User: The target is bacterial translation initiation factor IF-3: MNEQIRVREVRVISPEGEQLGIFPTHEALRMAYERNLDLVEVAPQARPPVCRIMDYGKYKYEQAKRDREARRRQKIVDIKEVKMRPRIDQHDFEVKLRNARRFLEDGDKVKATIMFRGREIVHADLGRQVLERLAKAVEDIATVERRPVVEGRNMTMVLAPRPQAAARPEPRPEARPAAQEAGNAAAPAGGEPRST

The starting nanobody is: EVQLVESGGGLVQPGGSLTLSCAASGFTVSRSRMAWYRQAPGKKRELVAGIKISGRIDYMDSVKGRFTISRDNAKNSVYLQMNSLRAEDTAVYYCATFVYYENGDENVWGQGTLVTVSS

Predicted complex (target, then binder):
């Protein structure tokens, strides 16, 4: 994007989508600057690379919006939140524990949150102890996916159900791309990398 | 290896019925949440029905009362009974689950089974 574009020439597309032609990169940058927009590589593999003048912030915002909508439709696992105060009493703790256990037994993840108010944050150790107590109480069915972390006025931990299958096999990338070894050049041509 | 294999799709007239089956291997259905999704041509994949480990069931609104999800823990299988089928139910149906491995987690999908509702 912008000055990070290192090639000497780029094909420029206007914000409206019109192809403007091929320009020196510095001139394309000026064209974007004068319109208070960004120069963005949209096809870096092209020769010359293709760039579009656009509002990158707006582009990123729209892209993030589309990604959130897509994930919402593909929801297979839920994350259930259990909220507590650092000075939770035993009865209320047992209620939260029972809920957390039920969620984990259903296959959901649990986000356990300690909410601090006012000066309570100076007692972060109390909050951590509550979360560690919860994690121990469900260790037979769950693991700690994310350890307690303070974020703002909250401390959060994520619990996940225990694994139900063996370790996921790692992909076997190489050779498989039946590429006619057109990779005749690949760095590996030096059969002596850092075999270290 | 975790696998899901769907079967039971086919051509059926409006108002007809089909039963889809999903055979699971590499994990235990009773200890996993299971779901059926569908994808019609030109549309995005959508949740049809889900069953949680506890047995709690959810359906999309348009199939409530017509479709029934169930599981058979002894056969390690999940079923979708589809009644009163409509043309809008035409889609590829996928069985799906979420698997927790020791080194991560992932969505697992079957290859799908085609259901066509047509005169």
């Amino acid at each position: 994007m912008n000055e990070q574009i290192r090639v000497r020439e780029v094909r420029v597309i206007s914000p409206e989508g019109e192809q403007l032609g091929i320009f020196p990169t510095h001139e394309a940058l000026r064209m974007a600057y004068e319109r208070n927009l960004d120069l963005v590589e949209v096809a870096p593999q092209a020769r010359p690379p293709v760039c579009r003048i656009m509002d990158y912030g707006k582009y990123k915002y729209e892209q993030a919006k589309r990604d959130r909508e897509a994930r919402r439709r593909q929801k297979i696992v839920d994350i259930k939140e259990v909220k507590m105060r650092p000075r939770i009493d035993q009865h209320d703790f047992e209620v939260k524990l029972r809920n957390a256990r039920r969620f984990l037994e259903d296959g959901d993840k649990v986000k356990a949150t300690i909410m601090f108010r006012g000066r309570e944050i100076v007692h972060a150790d109390l909050g951590r102890q509550v979360l560690e107590r919860l994690a121990k109480a469900v260790e037979d069915i769950a693991t700690v996916e994310r350890r307690p972390v303070v974020e703002g006025r909250n401390m959060t931990m994520v619990l996940a159900p225990r694994p139900q299958a063996a370790a996921r096999p790692e992909p076997r990338p190489e050779a498989r791309p039946a590429a006619q070894e057109a990779g005749n050049a690949a760095a590996p041509a030096g059969g002596e990398p850092r075999s270290t | 290896e975790v696998q899901l294999v769907e079967s039971g799709g086919g051509l059926v007239q409006p108002g007809g019925s089909l039963t889809l089956s999903c055979a699971a291997s590499g994990f235990t259905v009773s200890r996993s949440r299971m779901a059926w999704y569908r994808q019609a041509p030109g549309k995005k994949r959508e949740l049809v029905a889900g069953i949680k480990i506890s047995g709690r069931i959810d359906y999309m609104d348009s199939v409530k009362g017509r479709f029934t999800i169930s599981r058979d823990n002894a056969k390690n299988s999940v079923y979708l009974q589809m009644n009163s089928l409509r043309a809008e139910d035409t889609a590829v149906y996928y069985c799906a689950t979420f698997v927790y491995y020791e080194n991560g987690d992932e969505n697992v999908w079957g290859q799908g089974t085609l259901v066509t509702v047509s005169s």

Expert: Every structure and binding outcome here is a model's prediction, not a measurement.

User: Take the starting nanobody as the reference, with each chain numbered sequentially. What does Thr97 to Leu in CDR3 do?

Expert: It underperforms in silico. Thr97 only grazes target Ile76, and the leucine variant has no reliable predicted placement. So faint a contact does not explain the loss, though the larger side chain may disturb the base of CDR3.

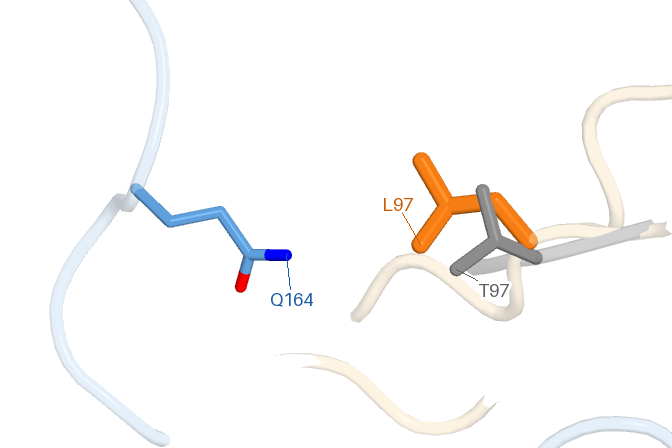
Thr97 to Leu near target Gln164, with the old side chain gray, the new one orange and target residues blue. These views use one predicted model apiece and draw its polar contacts as dashes; the text counts only contacts that most of the models share.

User: What about Ile53 to Val in CDR2 with Glu106 to Tyr in CDR3?

Expert: The pair underperforms the reference in silico. Binder Ile53 rests against target Glu105 and Asp106, while binder Glu106 brushes target Arg168. The variant's pose is uncertain. Shortening Ile53 may weaken its packing, but either mutation could be responsible.

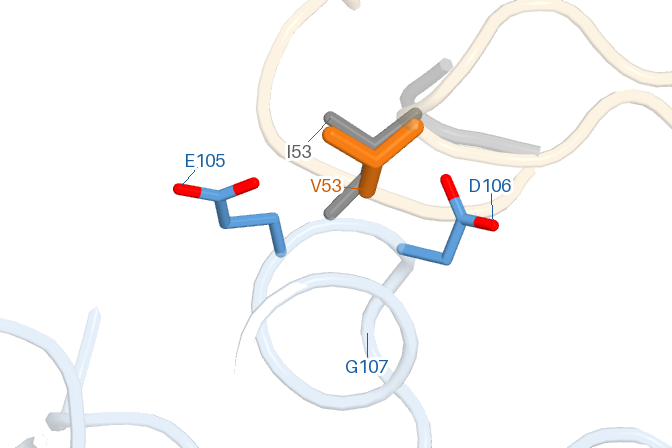
Ile53 to Val beside target Glu105, Asp106 and Gly107.

User: And Ser54 to Tyr in CDR2 with Val99 to Ala in CDR3?

Expert: In silico, this variant underperforms. Ser54 hydrogen-bonds to target Asp106, and Val99 lightly touches target Gln164 and Ala165. The new contacts cannot be assigned, but tyrosine may be too bulky to keep serine's bond, and alanine removes hydrophobic surface.

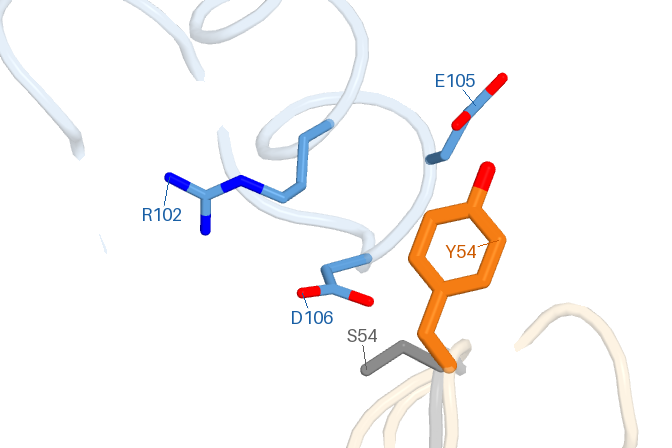
Ser54 to Tyr near target Arg102, Glu105 and Asp106.

User: How does Val99 to Asn fare alone?

Expert: It underperforms in silico, and no dependable pose emerges. Valine has little contact with the target to lose, so a polar amide here may instead unsettle the binder's own loop.

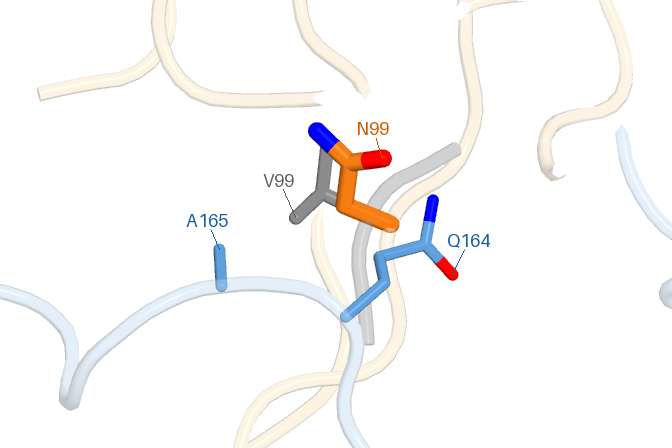
Val99 to Asn beside target Gln164 and Ala165.

User: What happens with Tyr100 to Trp and Tyr101 to Asp, both in CDR3?

Expert: Together they underperform in silico. Tyr100 hydrogen-bonds to the backbone of target Gly107 and Gln164 and nestles against Lys109, Ala160 and Pro161. Binder Tyr101 lies along target Ala165, Ala167 and Arg168. The variant cannot be placed confidently. Tryptophan lacks the hydroxyl and aspartate the broad ring, and either loss could matter.

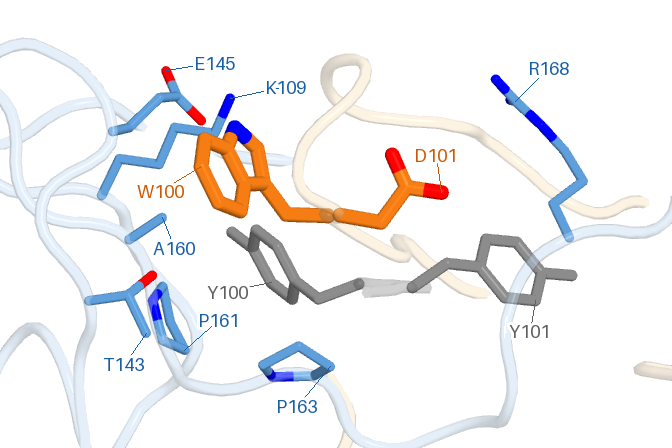
Tyr100 to Trp and Tyr101 to Asp near target Lys109, Ala160, Pro161 and Arg168.

User: Suppose Tyr101 to Asp comes with Thr97 to Phe instead.

Expert: That combination also underperforms in silico, with its pose unresolved. It removes the ring lying along the target's loop and adds bulk where threonine hardly reaches target Ile76. Neither effect is isolated.

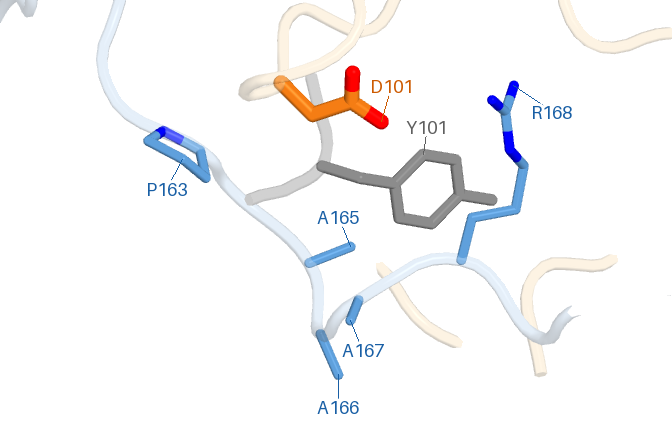
Tyr101 to Asp beside target Ala165, Ala167 and Arg168.

User: What about Ile53 to Lys with Tyr100 to Leu?

Expert: The variant underperforms in silico and yields no trustworthy contacts. Lysine might seem suited to target Glu105 and Asp106, but it replaces a compact side chain already packed there. Leucine, meanwhile, cannot offer a side-chain hydrogen bond to target Gly107. Either could be costly.

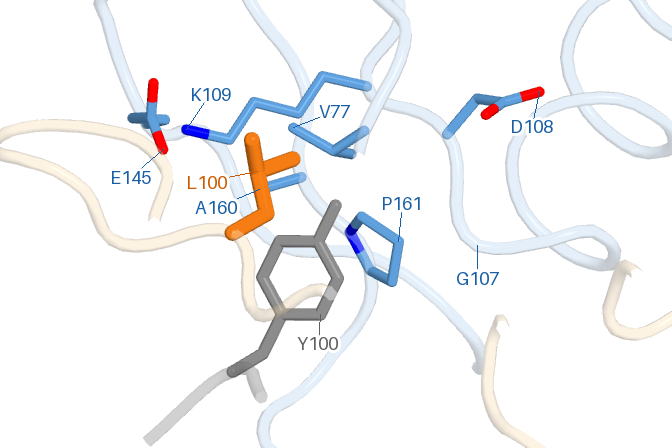
Tyr100 to Leu among target Gly107, Lys109, Ala160 and Pro161.

User: And Tyr101 to Arg by itself?

Expert: Arginine underperforms tyrosine in silico. The binding geometry becomes uncertain, but a flexible, charged chain plausibly covers target Ala165 and Ala167 less well than a flat ring, and it may repel target Arg168.

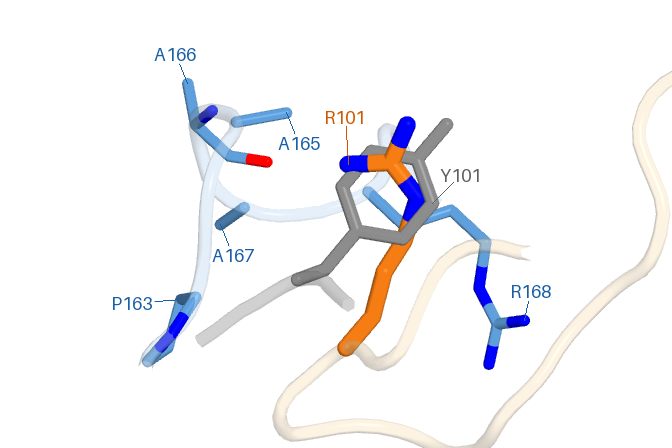
Tyr101 to Arg along the target loop from Pro163 to Arg168.

User: How do Tyr101 to Ile and Asn107 to Phe in CDR3 compare?

Expert: They underperform the reference in silico. Binder Asn107 sits against target Ile76, which could suit a hydrophobic partner, yet the variant finds no convincing pose. Phenylalanine may be too large, or isoleucine may not replace the ring of Tyr101.

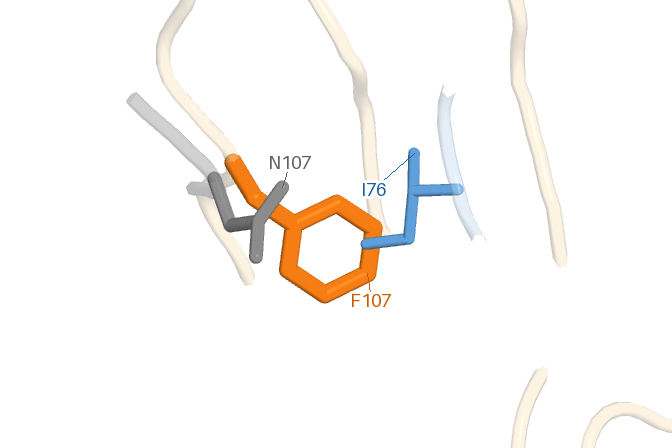
Asn107 to Phe beside target Ile76.

User: What does Val99 to Leu do?

Expert: It outperforms the starting design in silico and becomes the reference. Valine skims target Gln164 and Ala165, and leucine only Gln164, so the contacts do not explain the gain. A larger hydrophobic side chain may support CDR3 better.

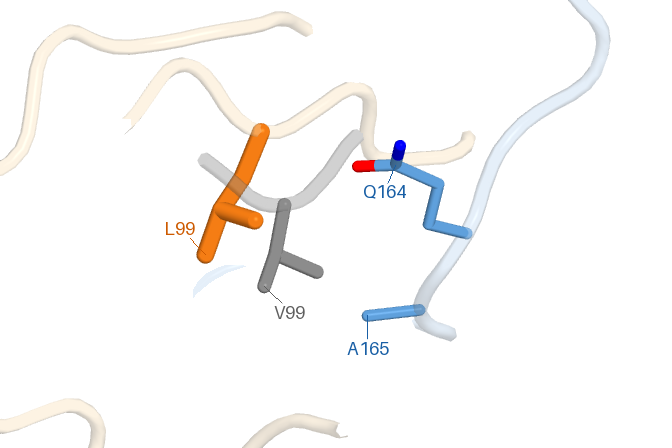
Val99 to Leu near target Gln164 and Ala165.

User: From there, what about Leu99 to Thr with Asn107 to Leu?

Expert: This variant underperforms by a wide margin in silico. In the reference, binder Asn107 hydrogen-bonds to the backbone of target Gln74 and touches Ile76. The new pose is unreliable, but leucine's side chain cannot make that bond, and threonine gives up hydrophobic bulk at position 99. Both may contribute.

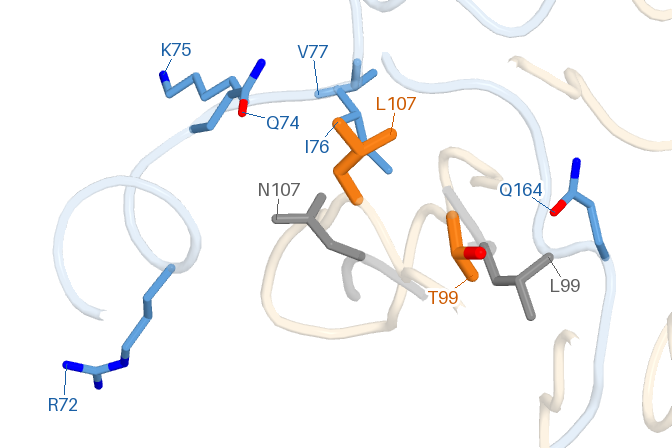
Asn107 to Leu and Leu99 to Thr with target Gln74, Ile76 and Gln164.

User: And Phe98 to His in CDR3?

Expert: In silico it outperforms the reference, so His98 is carried forward with Leu99. Histidine lies against target Ile76 and Val77, as phenylalanine does. Elsewhere, framework Tyr37 gains contact with target Gln74, and binder Asn107 gains hydrogen bonds to the backbone of target Arg71 and Arg72. The smaller ring may let this face settle closer to the target's helix.

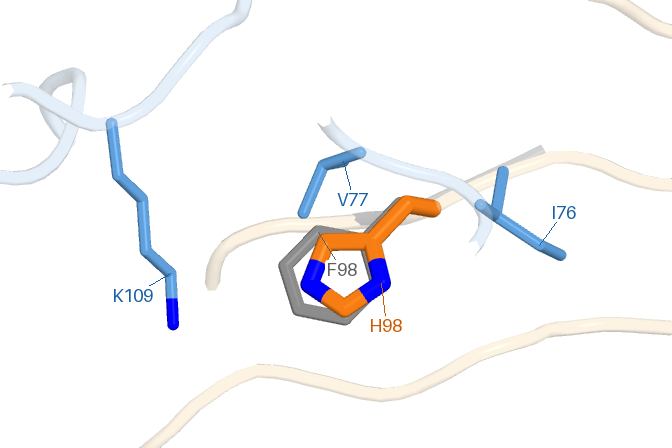
Phe98 to His beside target Ile76, Val77 and Lys109.

User: What does Arg33 to Lys in CDR1 give?

Expert: It underperforms in silico. Arginine contacts target Val77 and forms a salt bridge with Asp108. Lysine pairs with both target Asp78 and Asp108 and bonds to the Ile76 backbone, but the pose shifts, and binder Tyr37 and Asn107 lose their newly gained contacts. Those losses seem to outweigh the local gain.

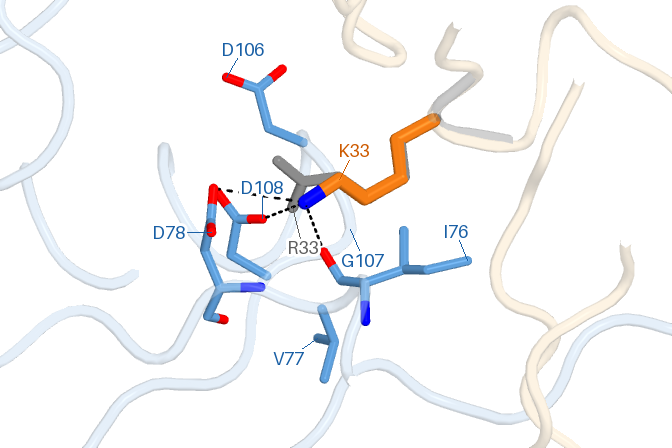
Arg33 to Lys near target Ile76, Val77, Asp78 and Asp108.

User: What about Arg33 to Ile with Ser54 to Thr?

Expert: The pair outperforms in silico, and both mutations join the reference. Ile33 gives up the salt bridge but fits against target Val77, Asp106 and Gly107. Thr54 loses serine's backbone hydrogen bond to target Asp106, keeps the side-chain one, and adds packing against Glu105 and Asp106. Binder Ile53 gains a backbone bond to target Asp106 and contact with Gly107, while binder Lys52 now leans on target Asp108. Closer packing probably helps, though neither mutation can be credited alone.

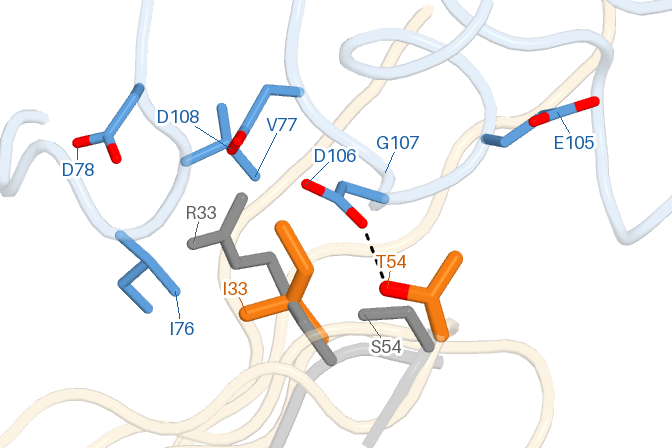
Arg33 to Ile and Ser54 to Thr with target Val77, Glu105, Asp106, Gly107 and Asp108.

User: How does Leu99 to Val fare in this setting?

Expert: Restoring valine underperforms in silico, so leucine stays. Either residue scarcely reaches the target. With valine, binder Tyr37 gains a bond to the backbone of target Lys75, but binder Ile33 loses contact with target Asp106, and binder Glu102 loses its backbone bonds to target Ala165 and Ala166. This suggests that leucine helps indirectly, by positioning CDR3.

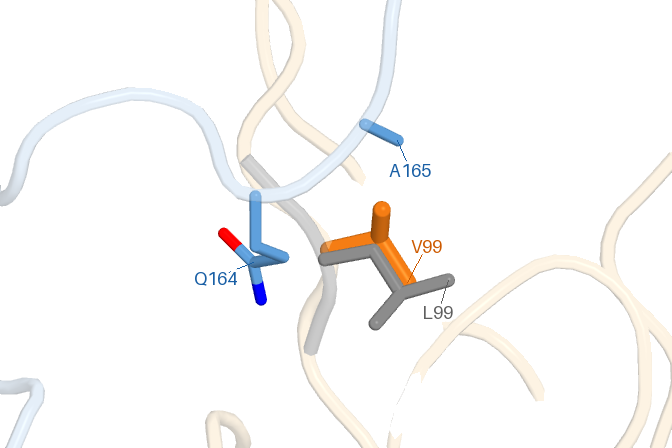
Leu99 to Val near target Gln164 and Ala165.

User: Which design is best overall?

Expert: The one carrying Arg33 to Ile, Ser54 to Thr, Phe98 to His and Val99 to Leu. It far outperforms the starting nanobody in silico, and its interface is confidently predicted.

Its sequence is: EVQLVESGGGLVQPGGSLTLSCAASGFTVSRSIMAWYRQAPGKKRELVAGIKITGRIDYMDSVKGRFTISRDNAKNSVYLQMNSLRAEDTAVYYCATHLYYENGDENVWGQGTLVTVSS

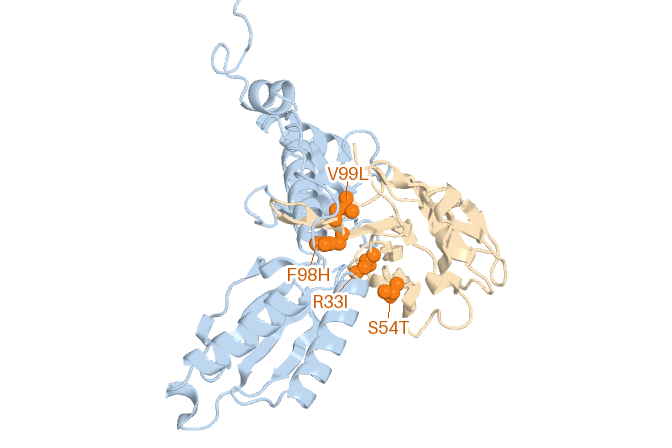
The whole final complex, with the target pale blue, the binder pale orange and side chains that differ from the start as orange spheres.

User: What does this target want from a binder?

Expert: The predictions favor close packing and hydrogen bonds to the target's backbone. Around target Glu105 to Asp108, they favor branched hydrophobic residues at binder positions 33 and 53 and a small hydroxyl-bearing one at 54, with binder Lys52 and Arg56 supplying salt bridges.

Along target Ala160 to Pro169, they favor tyrosines at binder positions 100 and 101 and backbone pairing from 102, apparently supported by leucine at 99. Nearby, binder Asp105 pairs with target Lys109. Against target Arg71 to Val77, they favor a compact ring at binder position 98 and a hydrogen-bonding amide at 107, alongside framework Tyr37 and Trp109.

The predictions argue against bulky residues at binder position 97, smaller or polar ones at 99, and arginine at 101. Replacing Tyr100 or making Asn107 hydrophobic also looks unfavorable, though that evidence comes only from paired mutations. Lysine at 33 suggests that an extra salt bridge is a poor trade when it costs contacts elsewhere.